User: The target is Peptidase M15, from bacteria.

Target sequence: MQLEHFSLDEFKCKHCGKVLMKEEFLSMLDKARDLADVPFVITSGYRCEKHNRNVGGTPNSSHIKGYAADIATRNSADRFKIVFGLIMAGFRRIGIGEDFVHVDNDPEKPSGVVWTYYKKKK

Starting binder sequence: DEESLKELMKERWDKHMLPLLKKVYGTNEEQKKSLEELSKAVKKGDIKEFLKLMQEMEKKFPGNATYEKLILLLTAFIIMVMEEAEND

Predicted structure:
């Protein structure tokens, strides 16, 4: 598999070093990068179970399955371009954080959703 | 704070979202009309009309992958603008 905009090393688990990414996910992300026309800085890709627990991830995290990546966002303009590229490439699960965007194509989770990592207070 | 939201929505639409949408949705006459109607609603600051137009598009073209992507992107646009408005 050849990726135009990424090396597989960018998605390796920071704990175990493995890159157990789904080929379909990476292909779609490569297309998204092309459509967004801005660099994607991958801050998290594949996570082994140990690393996922260490960073506070849930047991059913899409990162464990190789279906997910977190992309750094440094300003509003980049965020719009990144989200645009992701959706146009076919991603239908987008999480919007303060300084990152989570994307996944996990077939075991609801499709057509956009959410925030905002904690509600009473 | 409704006025602040309207101004931010207009700025983000004009500077970022509309140029991006034109790359993909600017060649089909029906899509072009949809973008024009959305832009008019944004220009008037009429958020209710904007949401109504989104609902009409979703109902009119069920299962159409092109419009499903557009609706999701417009939803994401609203969410991102609302989040920015809360941060003053």
């Amino acid at each position: 598999m050849q990726l135009e905009h990424f090396s597989l090393d960018e998605f390796k688990c920071k704990h175990c070093g493995k890159v157990l990414m789904k080929e379909e996910f990476l292909s779609m992300l490569d297309k998204a990068r092309d459509l967004a026309d801005v660099p994607f800085v991958i801050t998290s890709g594949y996570r082994c179970e140990k690393h996922n627990r260490n960073v506070g991830g849930t047991p059913n995290s899409s990162h464990i399955k190789g279906y997910a990546a977190d992309i750094a966002t440094r300003n509003s303009a980049d965020r719009f371009k990144i989200v645009f590229g992701l959706i146009m490439a076919g991603f239908r699960r987008i999480g919007i954080g303060e300084d990152f965007v989570h994307v996944d194509n996990d077939p075991e989770k609801p499709s057509g959703v956009v959410w925030t990592y905002y904690k509600k207070k009473k | 704070d409704e006025e602040s939201l309207k101004e931010l929505m207009k700025e983000r639409w004009d500077k970022h979202m509309l140029p991006l949408l034109k790359k993909v949705y600017g060649t089909n006459e029906e899509q072009k009309k949809s973008l024009e109607e959305l832009s008019k609603a944004v220009k008037k600051g009429d958020i209710k009309e904007f949401l109504k137009l989104m609902q009409e598009m979703e109902k009119k073209f069920p299962g159409n992958a092109t419009y499903e992507k557009l609706i999701l992107l417009l939803t994401a646009f609203i969410i991102m603008v609302m989040e920015e408005a809360e941060n003053d």

Reply: Every structure here is a computer model of target and binder together, so the binding outcomes are predictions, not measurements.

User: What do Y25->F and E83->A do to the binder?

Reply: The modelled interface improves, and this mutant becomes the best design so far. Y25 lay against the target's M88, whereas F25 makes no lasting contact. A83, in the binder's fourth helix, gives up a salt bridge to the target's R79 and rests against its Y118. Binder E84 now pairs with R79 instead, which may compensate, and binder R12 fits closer to the target's S76. Neither mutation can be credited separately.

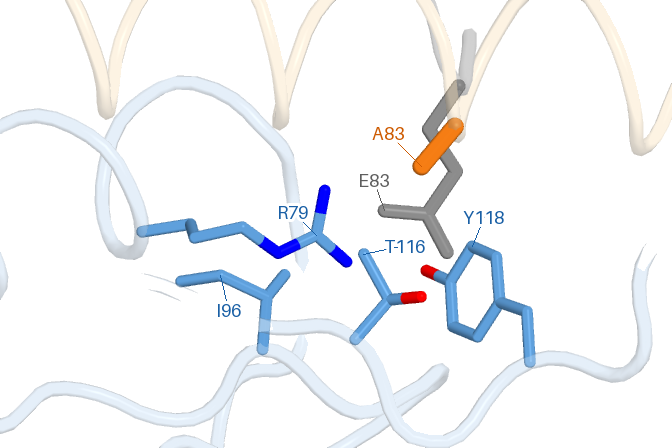
E83->A near target R79 and Y118, with the old side chain gray, the new one orange and target residues blue. Dashes in these pictures mark polar contacts in a single prediction; the discussion ignores those that don't recur across predictions.

User: What about K69->E on that design?

Reply: Predicted binding is reduced, so K69 stays. This fourth-helix lysine lies along the target's I87 and M88 and hydrogen-bonds to the M88 backbone. Glutamate gains a salt bridge to the target's R92 but loses that hydrogen bond and the I87 contact, and binder E84 parts from target R79. The new charge pair apparently cannot repay those losses.

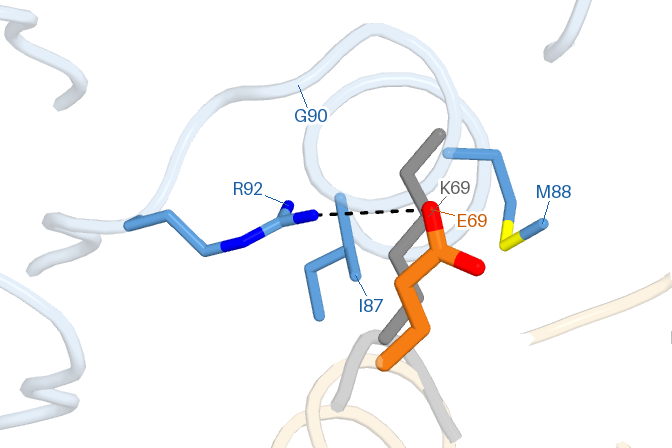
K69->E beside target I87, M88 and R92.

User: How does L72->F fare?

Reply: Predicted binding is essentially unchanged, and leucine is kept. It already meets the target's I87, R92, G112 and V114. The larger ring also reaches target V113, but binder K69 loses touch with target I87, so the gain and loss may cancel.

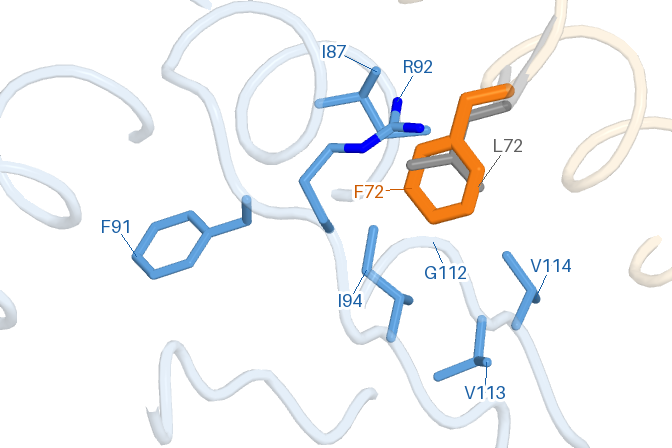
L72->F among target I87, R92, G112, V113 and V114.

User: And K69->Y together with A83->V?

Reply: The modelled interface deteriorates sharply, and both are discarded. Tyrosine still covers the target's I87 and M88 but lacks lysine's backbone hydrogen bond, while valine touches target Y118 as alanine did. Contacts along the binder's first helix also shift, with M17 moving from target F80 to F84. The missing hydrogen bond may matter, though the two mutations are not separated.

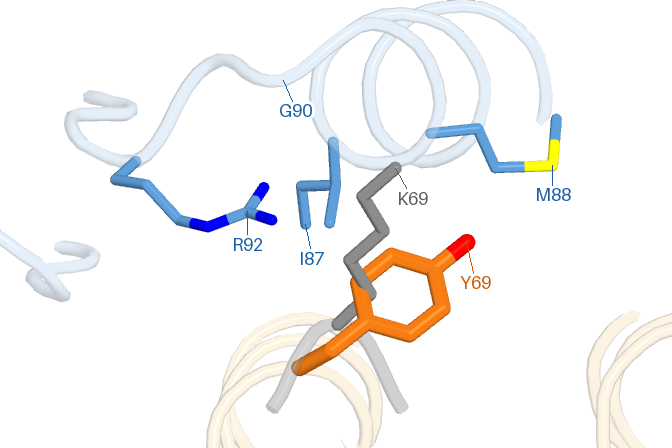
K69->Y next to target I87, M88 and R92.

User: Suppose L72->F is paired with E84->M.

Reply: That pair is predicted to destabilize the complex severely and is dropped. F72 makes the same contacts as when it was tolerated alone, which points to E84->M. The binder's glutamate hydrogen-bonds to the target's S76 and forms a salt bridge with its R79. Uncharged methionine replaces neither interaction and only grazes those residues.

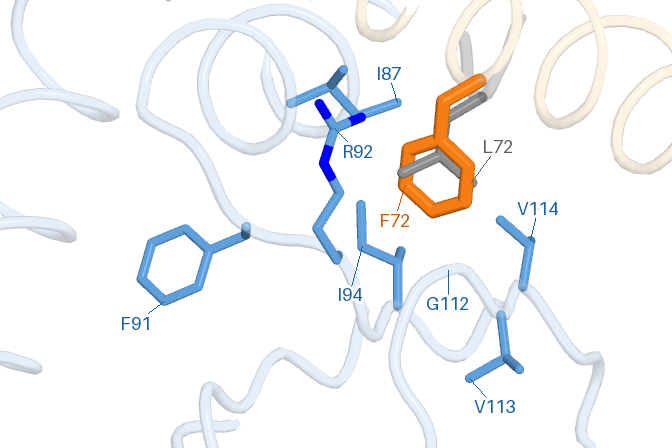
L72->F with target I87, R92, V113 and V114.

User: What happens with I79->D?

Reply: The modelled interface is about as good as before, so I79 remains. Aspartate keeps the isoleucine's contact with target V114 and adds one with T116 on the same strand. Tolerance of a charge suggests that this binder position is partly exposed to water.

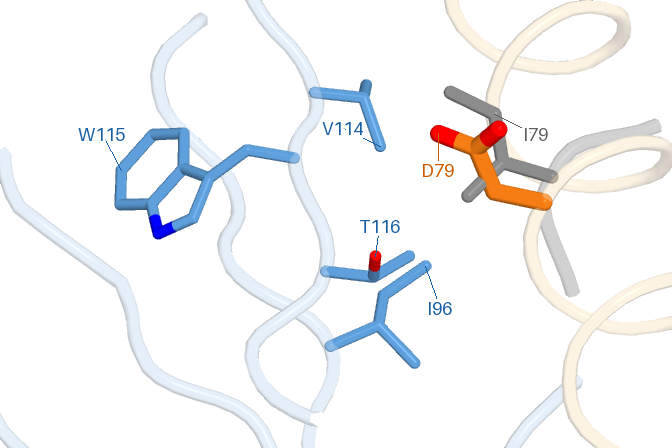
I79->D alongside target V114 and T116.

User: What comes of V24->N with A76->S?

Reply: Predicted binding is greatly reduced, and neither is adopted. V24, in the binder's first helix, touches the target's F84 and M88, while asparagine retains only F84. A76 sits against target V114, while serine merely brushes V83, I87 and V114. Both put polar groups on nonpolar surface, a plausible cost, but their shares are unknown.

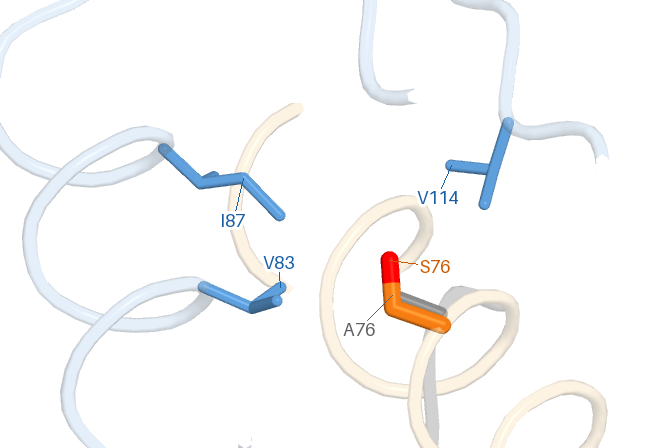
A76->S facing target V83, I87 and V114.

User: And N87->H, near the binder's C-terminus?

Reply: Predicted binding is improved, making this mutant the best design so far. Both asparagine and histidine lie against the target's Y118, so no new partner explains the gain. Histidine's flat ring may simply fit the tyrosine better.

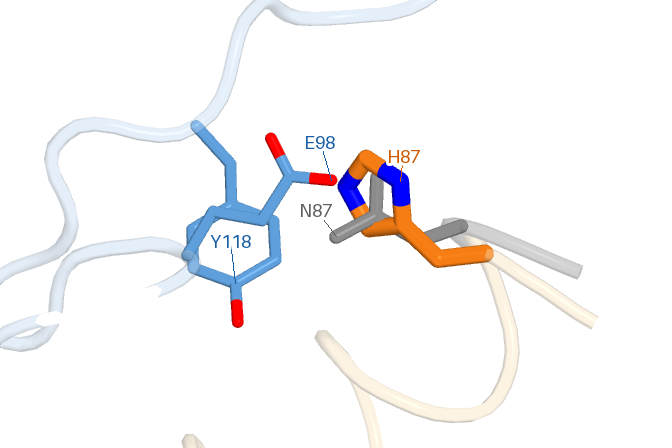
N87->H near target Y118 and E98.

User: With H87 in place, what does K69->G do?

Reply: It is predicted to destabilize the complex strongly, so lysine is retained. Glycine loses the hydrogen bond to the target's M88 backbone and hardly reaches I87, M88 or R92. Binder L72 picks up target V113, evidently to little benefit. Glycine's flexibility may also weaken the helix.

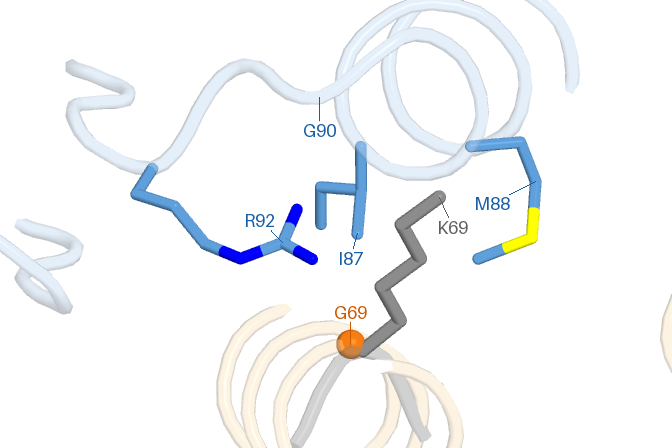
K69->G opposite target I87, M88 and R92.

User: How about L51->F and E86->D?

Reply: The modelled interface deteriorates, and the pair is set aside. Position 51, in the binder's third helix, has no persistent target contact with either side chain. E86 only skims the target's K121, whereas D86 makes a backbone hydrogen bond with it. These contacts do not explain the decline.

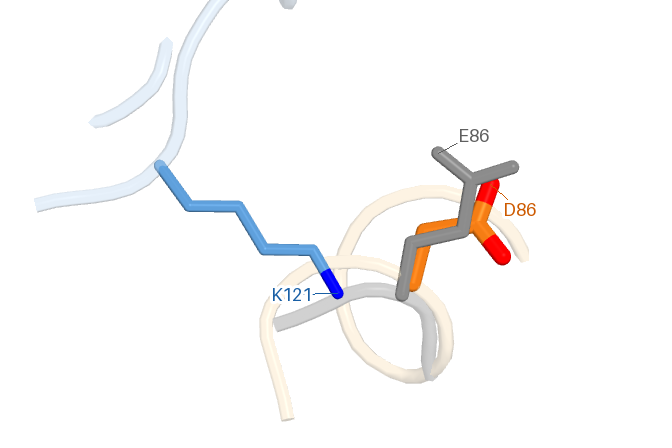
E86->D beside target K121.

User: What is the result of R12->Y plus H87->R?

Reply: Predicted binding falls steeply, so R12 and H87 stay. In the binder's first helix, tyrosine preserves arginine's hydrogen bond to target S76 and its contacts with S76 and F80. R87 leaves target Y118 and hydrogen-bonds to the target's E98 backbone, bringing its positive charge near target R79. Repulsion is a reasonable suspect, although R12->Y could contribute.

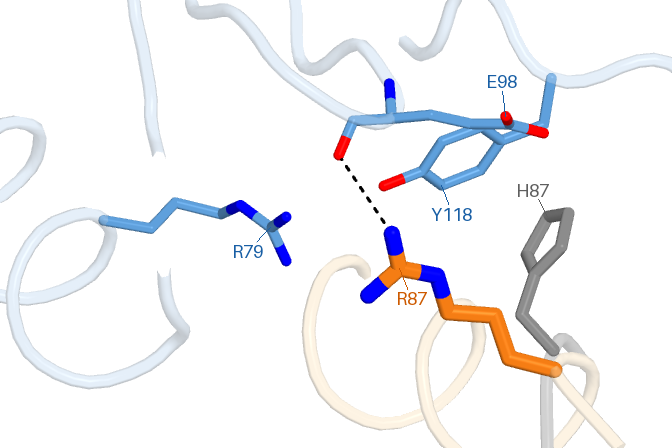
H87->R among target R79, E98 and Y118.

User: What does L73->N do?

Reply: The modelled interface deteriorates drastically, and the mutant is rejected. The binder's L73 nestles against the target's V83, F84 and I87. With asparagine the binder cannot be placed reliably, so its new contacts are unknown. A polar amide probably suits this hydrophobic patch poorly.

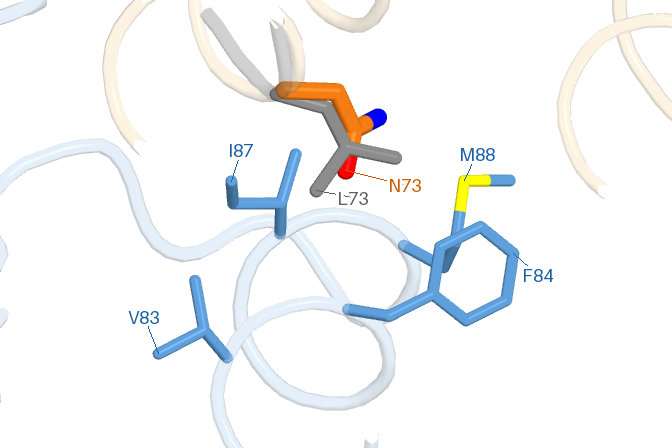
L73->N at target V83, F84, I87 and M88.

User: And L73->Y combined with H87->L?

Reply: These are predicted to destabilize the complex greatly, and neither is carried forward. The original residues touch the target's V83, F84 and I87 and its Y118, respectively, but the mutant has no dependable binding position. Tyrosine may be too bulky or polar for leucine's place, though losing histidine could also matter.

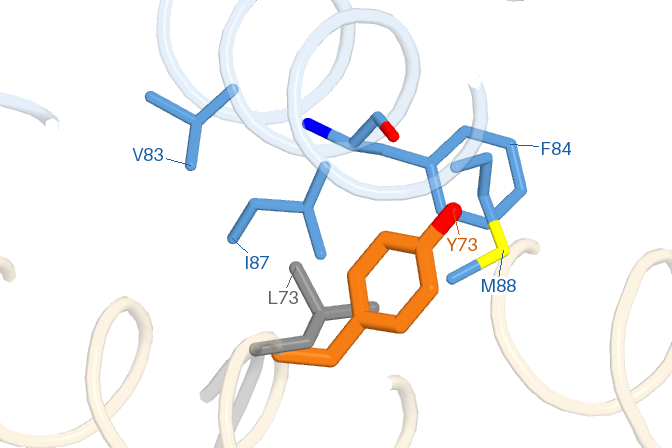
L73->Y, laid onto the earlier design's pose, with target V83, F84, I87 and M88.

User: What about H16->E and K22->E in the binder's first helix?

Reply: Predicted binding holds about level, and the best design so far stands. E16 touches the target's A77 and F80 as histidine did, and position 22 has no regular target contact either way. Binder L20 loses target F80 and binder E84 loses its salt bridge to target R79, without evident net cost.

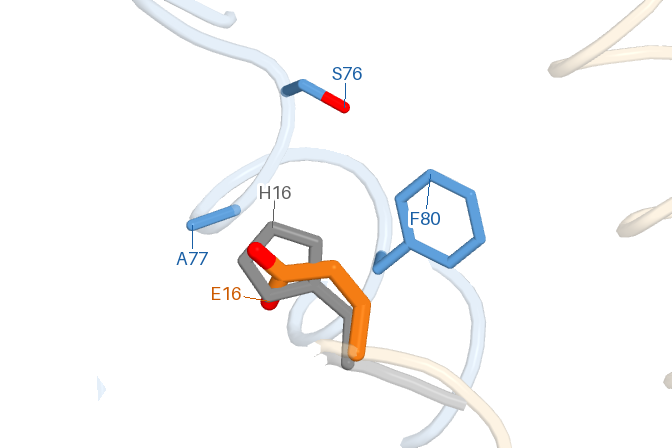
H16->E by target S76, A77 and F80.

User: How does E68->V turn out?

Reply: Predicted binding is greatly reduced, so glutamate stays. Binder E68 makes only glancing contact with the target's R92, yet the valine mutant yields no trustworthy arrangement of the complex. So faint a contact does not explain so large an effect.

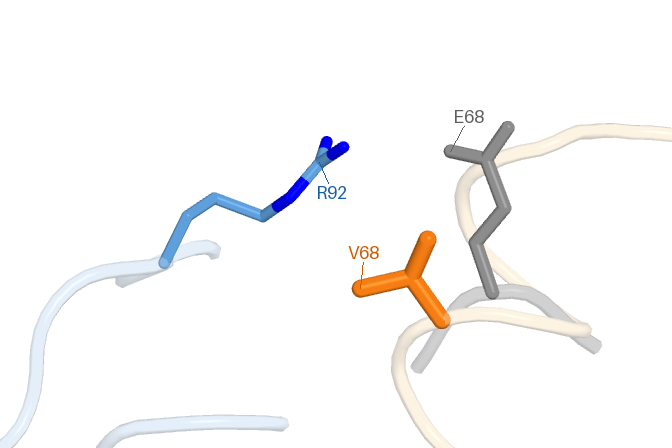
E68->V near target R92.

User: What if K69->W comes with A76->M?

Reply: The modelled interface deteriorates severely, and both are left behind. K69 holds the target's I87 and M88 and A76 fits against its V114, but the mutant's placement is too uncertain to assign contacts. Either larger side chain might crowd the interface and push the fourth helix away.

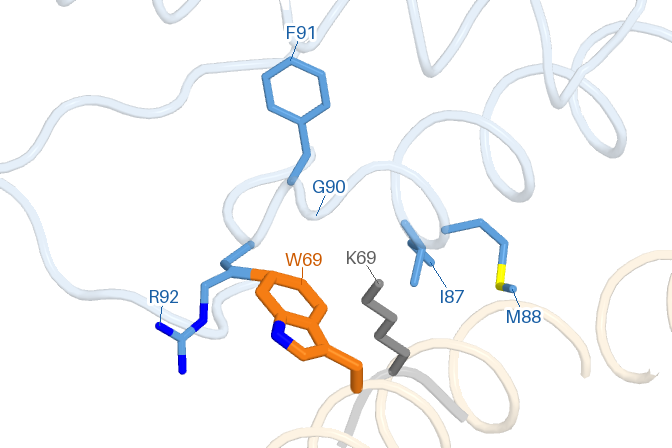
K69->W beside target I87, M88 and R92.

User: And E84->S by itself?

Reply: It is predicted to destabilize the complex markedly, so E84 is kept. Serine loses the hydrogen bond to the target's S76 and the salt bridge to its R79, which it scarcely reaches. Together with the methionine mutant, this suggests a need for both reach and polarity. The salt bridge may not be the whole story, since it vanished without net cost in the H16->E, K22->E mutant.

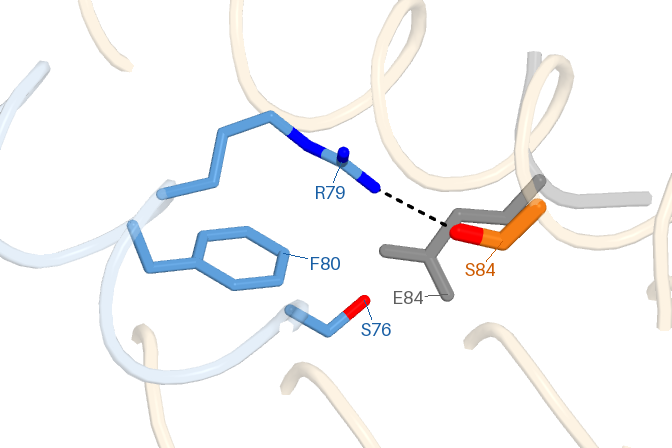
E84->S near target S76, R79 and F80.

User: What does E68->S do?

Reply: Predicted binding is much the same, and the mutation is not taken up. Serine hydrogen-bonds to the target's R92, which glutamate only brushed, with no clear benefit. Given the valine result, this binder position may prefer a polar residue without needing a charge.

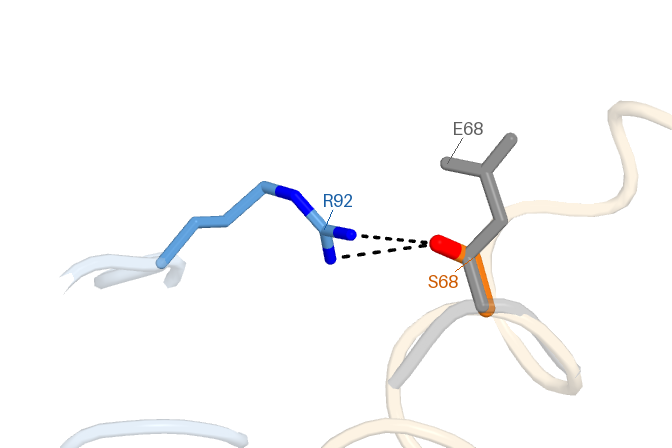
E68->S next to target R92.

User: Which design is best overall, and what does this target want from a binder?

Reply: The best design carries Y25->F, E83->A and N87->H. Its predicted binding is greatly improved over the start, and its interface is modelled with confidence.

Final binder sequence: DEESLKELMKERWDKHMLPLLKKVFGTNEEQKKSLEELSKAVKKGDIKEFLKLMQEMEKKFPGNATYEKLILLLTAFIIMVMAEAEHD

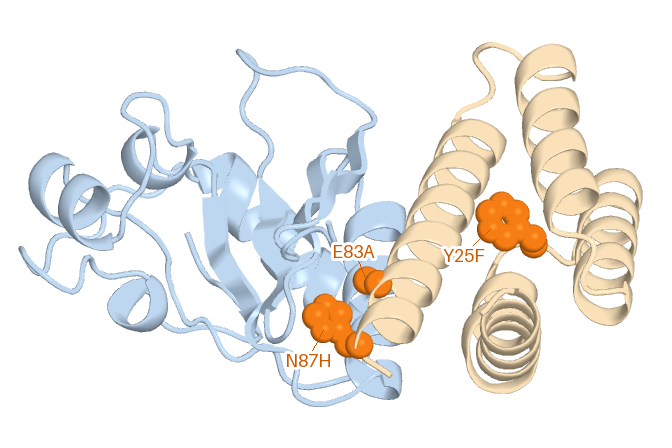
The whole final complex, with the target pale blue, the binder pale orange and side chains that differ from the start as orange spheres.

The predictions favor a hydrophobic face spread over two binder helices. Binder M17, L20, V24, L73, F77 and M80 cover the target helix bearing F80, V83, F84, I87 and M88, while binder L72 and A76 meet the strand at target V114. Leucine is favored at binder position 73, and small or medium nonpolar residues appear to suit 76 and 24, although those two were changed only in pairs.

Around this face, the models favor the binder's K69, which lies along target I87 and bonds to the M88 backbone, and its E84, which reaches target S76 and R79. Histidine at binder position 87 suits target Y118, with alanine nearby at 83. Binder positions 16, 72 and 79 accept some variation, and 68 accepts serine.

The predictions argue against replacing K69 or E84, putting valine at 68 or introducing polar groups at 73. Less certainly, they disfavor bulk at 76 and a positive charge near target R79. An added salt bridge or hydrogen bond does not by itself improve predicted binding, especially when it costs an existing fit.